# Redesigning a minibinder for a Clostridium DUF3783 protein

The target was a DUF3783 domain-containing protein from Clostridium.

Target sequence: MSMLNNSKAILTYGLNEKETKDFQATGHKVINISNEMASMKVKDILEGLKFEVVSKKNFDEKVVIFSNFPDEELQMMVSIAKVITENPIMAVVTETSKEWQFNYLVEHLIEEREWYRSMQGGKA

Starting binder sequence: SRREEIREEIRELLEELEEMLEFYRERYPEYEERLEELIEMVRELRRNVGGPEAREAIREFIEEVRELFRSGSIVRGVIMHELLERLEELAKRL

All structures and binding outcomes described here were predicted by computer, not measured in a lab.

## R70E + V75P + H81W

In the starting binder, R70 formed a salt bridge with target D71, loop residue V75 rested against target W100, L105 and L109, and H81 hydrogen-bonded to target Q75. Together, the substitutions were expected to improve binding, and this became the best design so far.

P75 met target W100 and H108, W81 covered target L74, Q75 and V78, and E70 gave up the salt bridge. A stiffer loop and broader nonpolar contact may have outweighed that loss.

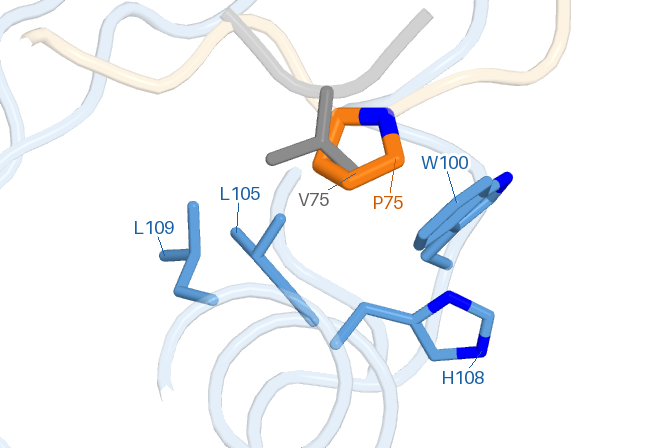
V75P beside target W100, L105, H108 and L109, with the old side chain gray, the new one orange and target residues blue. Each close-up shows one of several predicted models, with close polar atoms joined by dashes; the description keeps to bonds found in a majority of the models.

## S1D + W81L

Binder S1 had no lasting target contact, while W81 lay against target L74, Q75 and V78. With both substitutions in place, predicted binding rose, and they were carried forward.

D1 stayed out of the interface and L81 only grazed target L74 and V92, although binder I79 gained contact with target E112. These contacts did not readily explain the improvement.

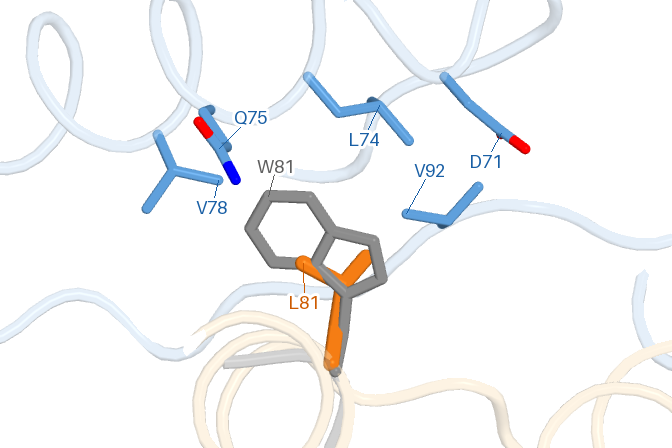
W81L with target D71, L74, Q75, V78 and V92.

## S71E + P75V

Binder S71 brushed target T96, and P75 sat against target W100. This variant was dropped, as it was predicted to bind far worse.

E71 still brushed T96, and V75 added target L105, H108 and L109, but binder S73 lost its hydrogen bond to target W100. Proline's restriction of the loop backbone may have mattered more than extra contacts.

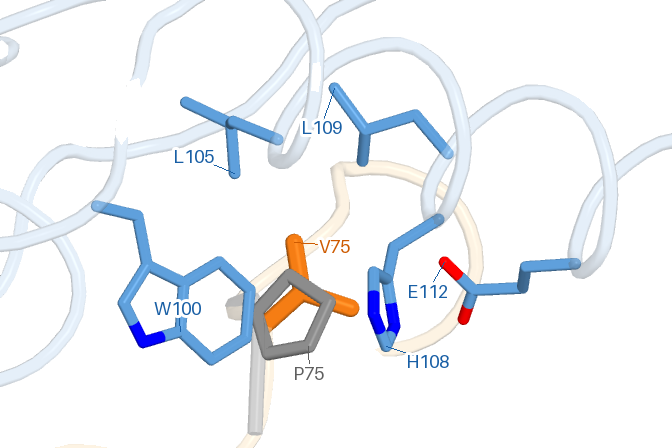
P75V among target W100, L105, H108, L109 and E112.

## E70L + M80K

Binder E70 and M80 made only glancing contact with target T94 and E112, respectively. The pair was expected to weaken binding sharply and was discarded.

The binder could not be placed reliably on the target, leaving no new contacts to interpret. One possibility is that a charge at position 80 disturbed the binder's own packing.

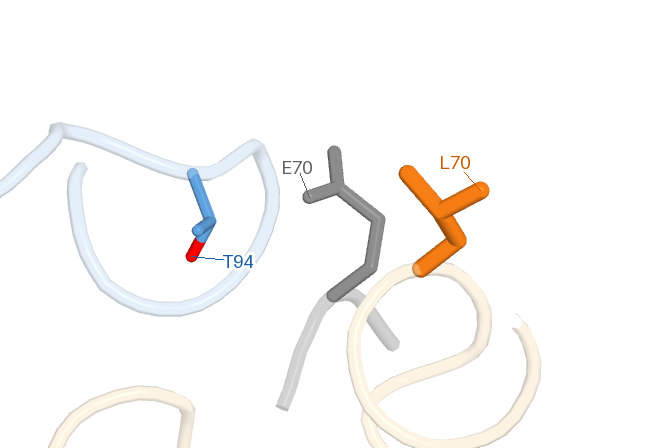
E70L near target T94, with the variant laid onto the earlier design's pose.

## F23Y + E70R + P75V

Binder F23 lay against target E111, E112 and W115, E70 skimmed target T94, and P75 touched target W100. With all three replaced, predicted binding fell far below the best design so far.

R70 regained the salt bridge to target D71, Y23 lost E111, and V75 touched only W100. The restored charge pair apparently could not offset a looser loop, a more polar ring, or both.

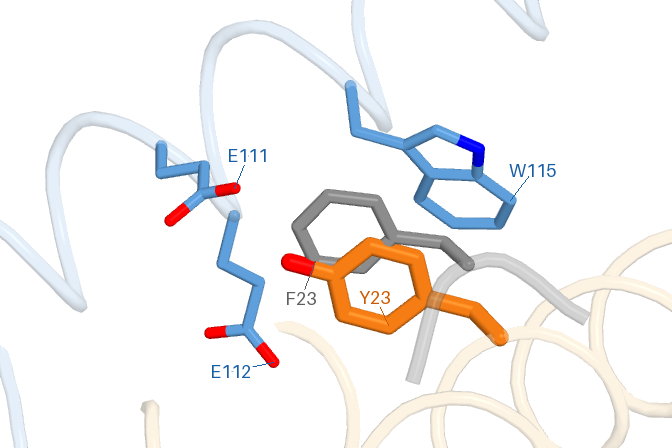
F23Y beside target E111, E112 and W115.

## S71N + G77M

Binder S71 lightly touched target T96, and loop residue G77 lay close to target M90, A91, L109 and E112. The variant was rejected, with much weaker modelled binding.

N71 had no stable partner. M77 pressed against target E112 and R113, while hydrogen bonds to target W100 and H108 disappeared. A long side chain may have crowded a spot suited to glycine.

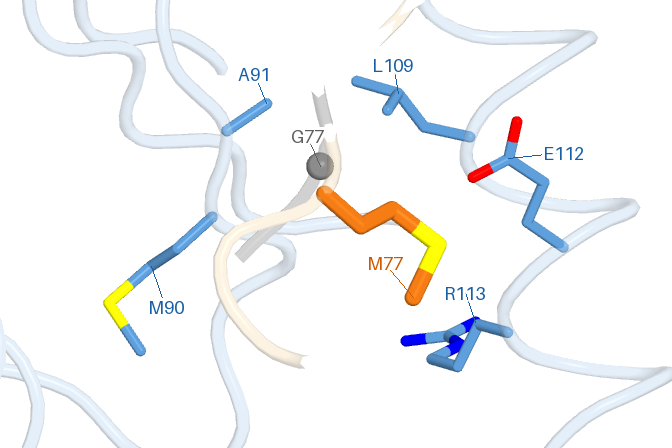
G77M with target M90, A91, L109, E112 and R113.

## S73A + P75V + E85D

Binder S73 hydrogen-bonded to target W100, P75 leaned on that same residue, and E85 hydrogen-bonded to target Q75. The combination was expected to weaken binding greatly and was not kept.

A73 and the shorter D85 lost those bonds, while V75 added target L105 and L109. Losing the polar contacts, the proline's rigidity or both could account for the decline.

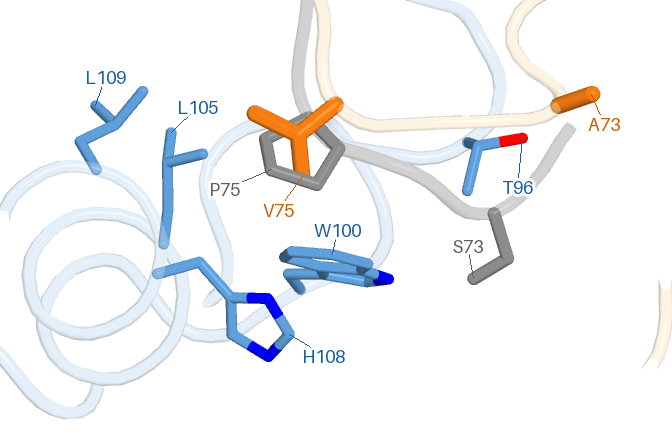
P75V and S73A near target T96, W100, L105, H108 and L109.

## Y24Q + I74N

Binder Y24 hydrogen-bonded to target E112, and I74 grazed target W100. With these substitutions in place, computed binding dropped steeply, so neither was retained.

Q24 preserved the bond to E112, while N74 lay near target T94 and T96. Its binder neighbors S73 and R76 both lost contacts, suggesting that a polar residue at 74 may have rearranged the loop.

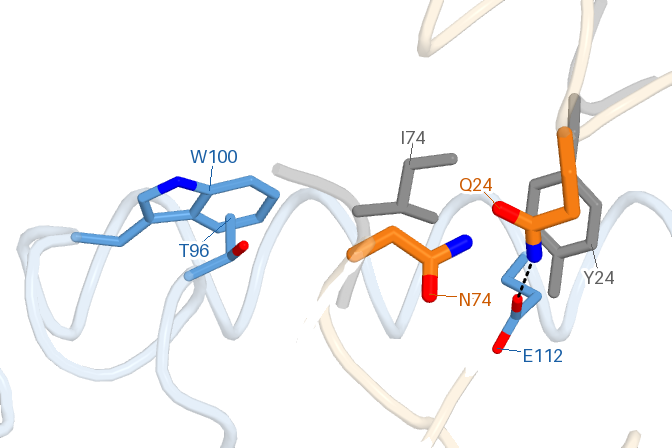
Y24Q and I74N with target T96, W100 and E112.

## V42A + L83A

Binder V42, in the second helix, had no steady target partner, and L83, in the fourth, just reached target Y116. This variant was set aside because it was predicted to bind worse.

Neither alanine engaged the target, yet contacts shifted along the binder's first helix. Trimming these hydrophobic side chains may have loosened the packing that positioned that helix.

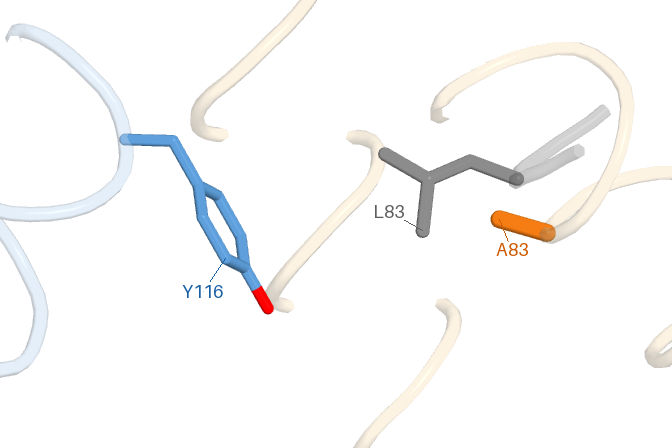
L83A beside target Y116.

## F23V + I79Y

Binder F23 contacted target E111, E112 and W115, while I79 nestled against target E112, R113 and Y116. The substitutions were expected to reduce binding severely and were left behind.

V23 held only W115, Y79 kept the isoleucine's partners, and binder E16 and E19 lost contact with target M119. Shrinking one side chain while enlarging the other probably spoiled the fit against this target helix.

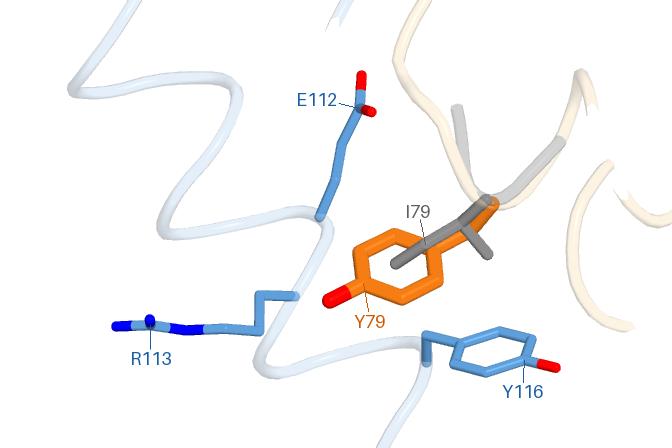
I79Y against target E112, R113 and Y116.

## F23Y + S73K

Binder F23 lay across target E111, E112 and W115, and S73 hydrogen-bonded to target W100. With both changed, predicted binding fell, and the best design so far stood.

Y23 gained a hydrogen bond to the E112 backbone but lost E111. K73 traded the W100 bond for contact with target T96. The tyrosine's new bond may not have repaid the cost of taking its hydroxyl out of water, though the lysine could also be responsible.

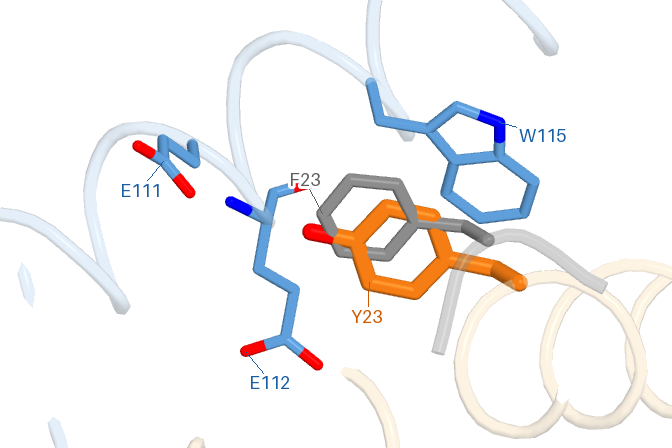
F23Y with target E111, E112 and W115.

## I74W + P75Q + V78I

Binder I74 and P75 bordered target W100. Binder V78 touched the target's V78, M90 and A91 and shared a backbone hydrogen bond with M90. The variant was discarded, with far poorer predicted binding.

W74 made backbone hydrogen bonds with target T94 and T96, and Q75 spread across target W100, L105, H108 and L109. However, I78 lost the M90 bond, so the reshaped loop may have pulled the binder out of alignment with the target strand.

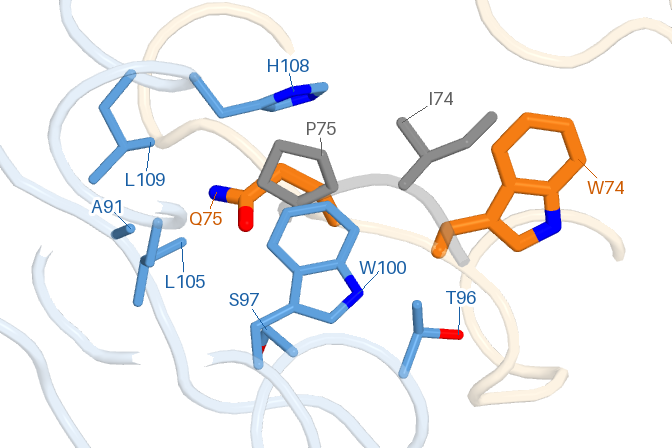
P75Q and I74W among target A91, T96, S97, W100, L105, H108 and L109.

## F69M + R76N + E82Q

Binder F69 skimmed target T94, while R76 and E82 formed salt bridges with target D71 and K82, respectively. The trio was expected to weaken binding substantially and was dropped.

M69 still skimmed T94. N76 kept a backbone hydrogen bond with target V92 but lost D71, and Q82 made only a hydrogen bond to K82. Neutralizing that lysine's partner plausibly contributed.

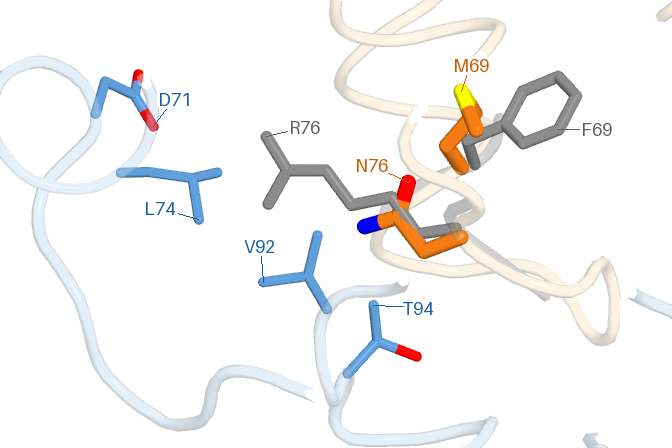
R76N and F69M near target D71, L74, V92 and T94.

## I74E + I79V + E82K

Binder I74 brushed target W100, I79 met target E112, R113 and Y116, and E82 paired with target K82. With these substitutions in place, modelled binding plunged, and none was kept.

No dependable bound arrangement emerged. Putting a lysine opposite target K82 probably turned attraction into repulsion, although the other substitutions also removed hydrophobic surface.

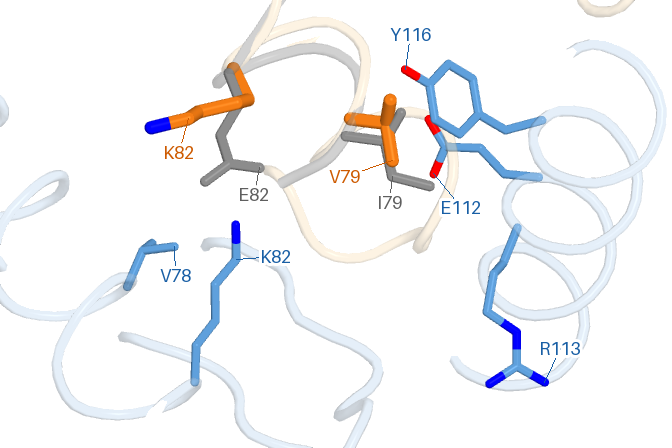
I79V and E82K near target V78, K82, E112, R113 and Y116, with the variant laid onto the earlier design's pose.

## R76M + L81W

Binder R76 formed a salt bridge with target D71, touched target V92 and T94, and bonded to the V92 backbone. L81 grazed target L74 and V92. This variant was a keeper: predicted to bind better, it became the best design so far.

M76 retained only the backbone bond, while W81 covered target D71, L74, Q75 and V92. Since an earlier variant had improved while losing W81, the ring's value may depend on its neighbors. Removing the arginine perhaps freed room beside D71.

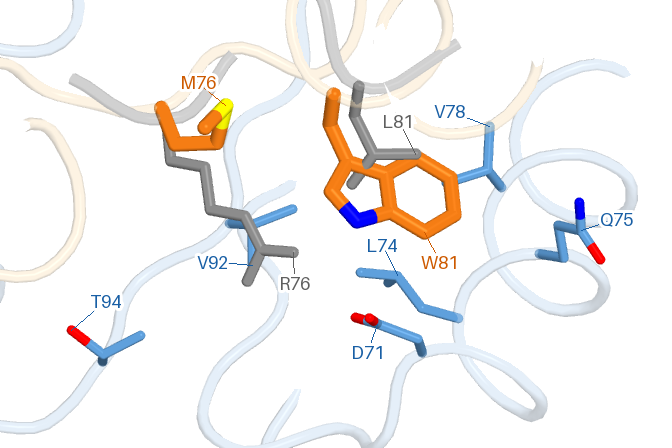
R76M and L81W with target D71, L74, Q75, V78, V92 and T94.

## E22I + M80Q

Binder E22 and M80 lightly touched target W115 and E112, respectively. The pair was expected to weaken binding greatly and was rejected.

I22 lost its contact, Q80 grazed E112 and W115, and binder E16 and E19 lost hydrogen bonds to target Y116 and W115. As with lysine earlier, a polar residue at 80 may have removed hydrophobic support behind the interface.

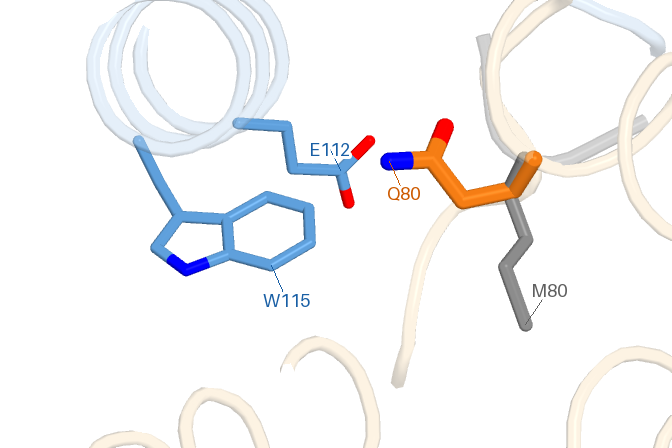
M80Q beside target E112 and W115.

## Y24R + V78D

Binder Y24 lay against target H108 and E112 and hydrogen-bonded to the latter. Binder V78 sat against the target's V78, M90 and A91. With both replaced, predicted binding fell sharply, so the variant was abandoned.

R24 and D78 formed salt bridges with target E112 and R113, respectively, and the backbone bond to M90 survived. Those charge pairs probably could not compensate for lost packing and an acid on a nonpolar patch.

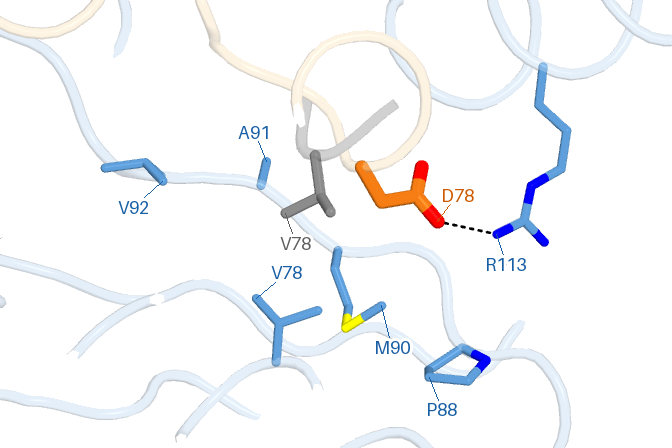
Binder V78D among target V78, P88, M90, A91, V92 and R113.

## Y24R + Y28H + W81L

Binder Y24 contacted target H108 and E112, Y28 touched target W100 and hydrogen-bonded to H108, and W81 covered target D71, L74, Q75 and V92. The variant was dropped for much weaker computed binding.

R24 formed a salt bridge with E112, H28 scarcely reached H108, and L81 kept only V92. Losing large aromatic surfaces at separate parts of the interface was the likely cost.

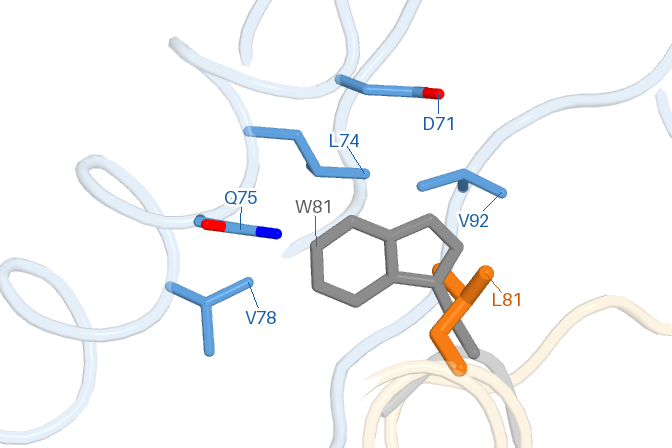
W81L beside target D71, L74, Q75, V78 and V92.

## The final design: S1D + R70E + V75P + R76M + H81W

The best design overall came from the R76M + L81W variant. It was predicted to bind far better than the starting binder, with a confidently modelled interface.

Final binder sequence: DRREEIREEIRELLEELEEMLEFYRERYPEYEERLEELIEMVRELRRNVGGPEAREAIREFIEEVRELFESGSIPMGVIMWELLERLEELAKRL

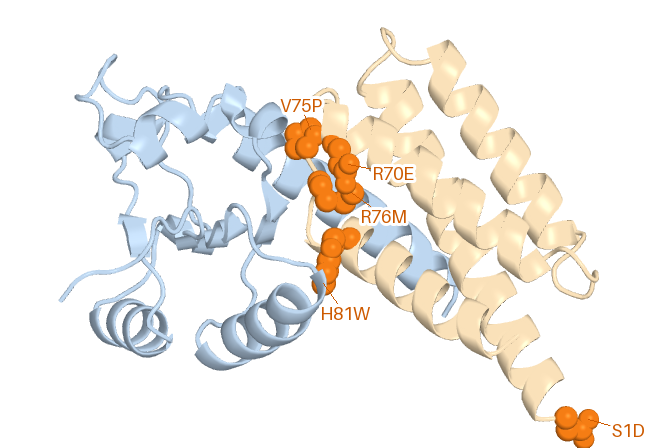
The whole final complex, with the target pale blue, the binder pale orange and side chains that differ from the start as orange spheres.

## What this target wants from a binder

Substitutions always came in groups, so preferences at single positions remain inferences. Along the target helix from H108 to M119, the predictions favored hydrophobic and aromatic binder residues: M20, F23, Y24, Y28 and I79. Polar links flanked them, from binder E16 to target Y116 and from binder R27 to target E111.

At the target strand, the favored designs kept backbone hydrogen bonds from binder positions 76 and 78 to target V92 and M90. They had a rigid proline at 75 against target W100, glycine at 77 and a compact valine at 78. Tryptophan at 81 did best alongside methionine at 76, and glutamate at 82 complemented target K82.

The predictions argued against restoring valine at 75, adding bulk at 77, placing a charge at 78, removing the acid at 82, or replacing the aromatics at 23, 24 and 28. Variants with polar residues at 74 or 80, or alanines at 42 and 83, also fared poorly despite little direct target contact there. Overall, the models favored preserving shape and nonpolar packing over adding salt bridges.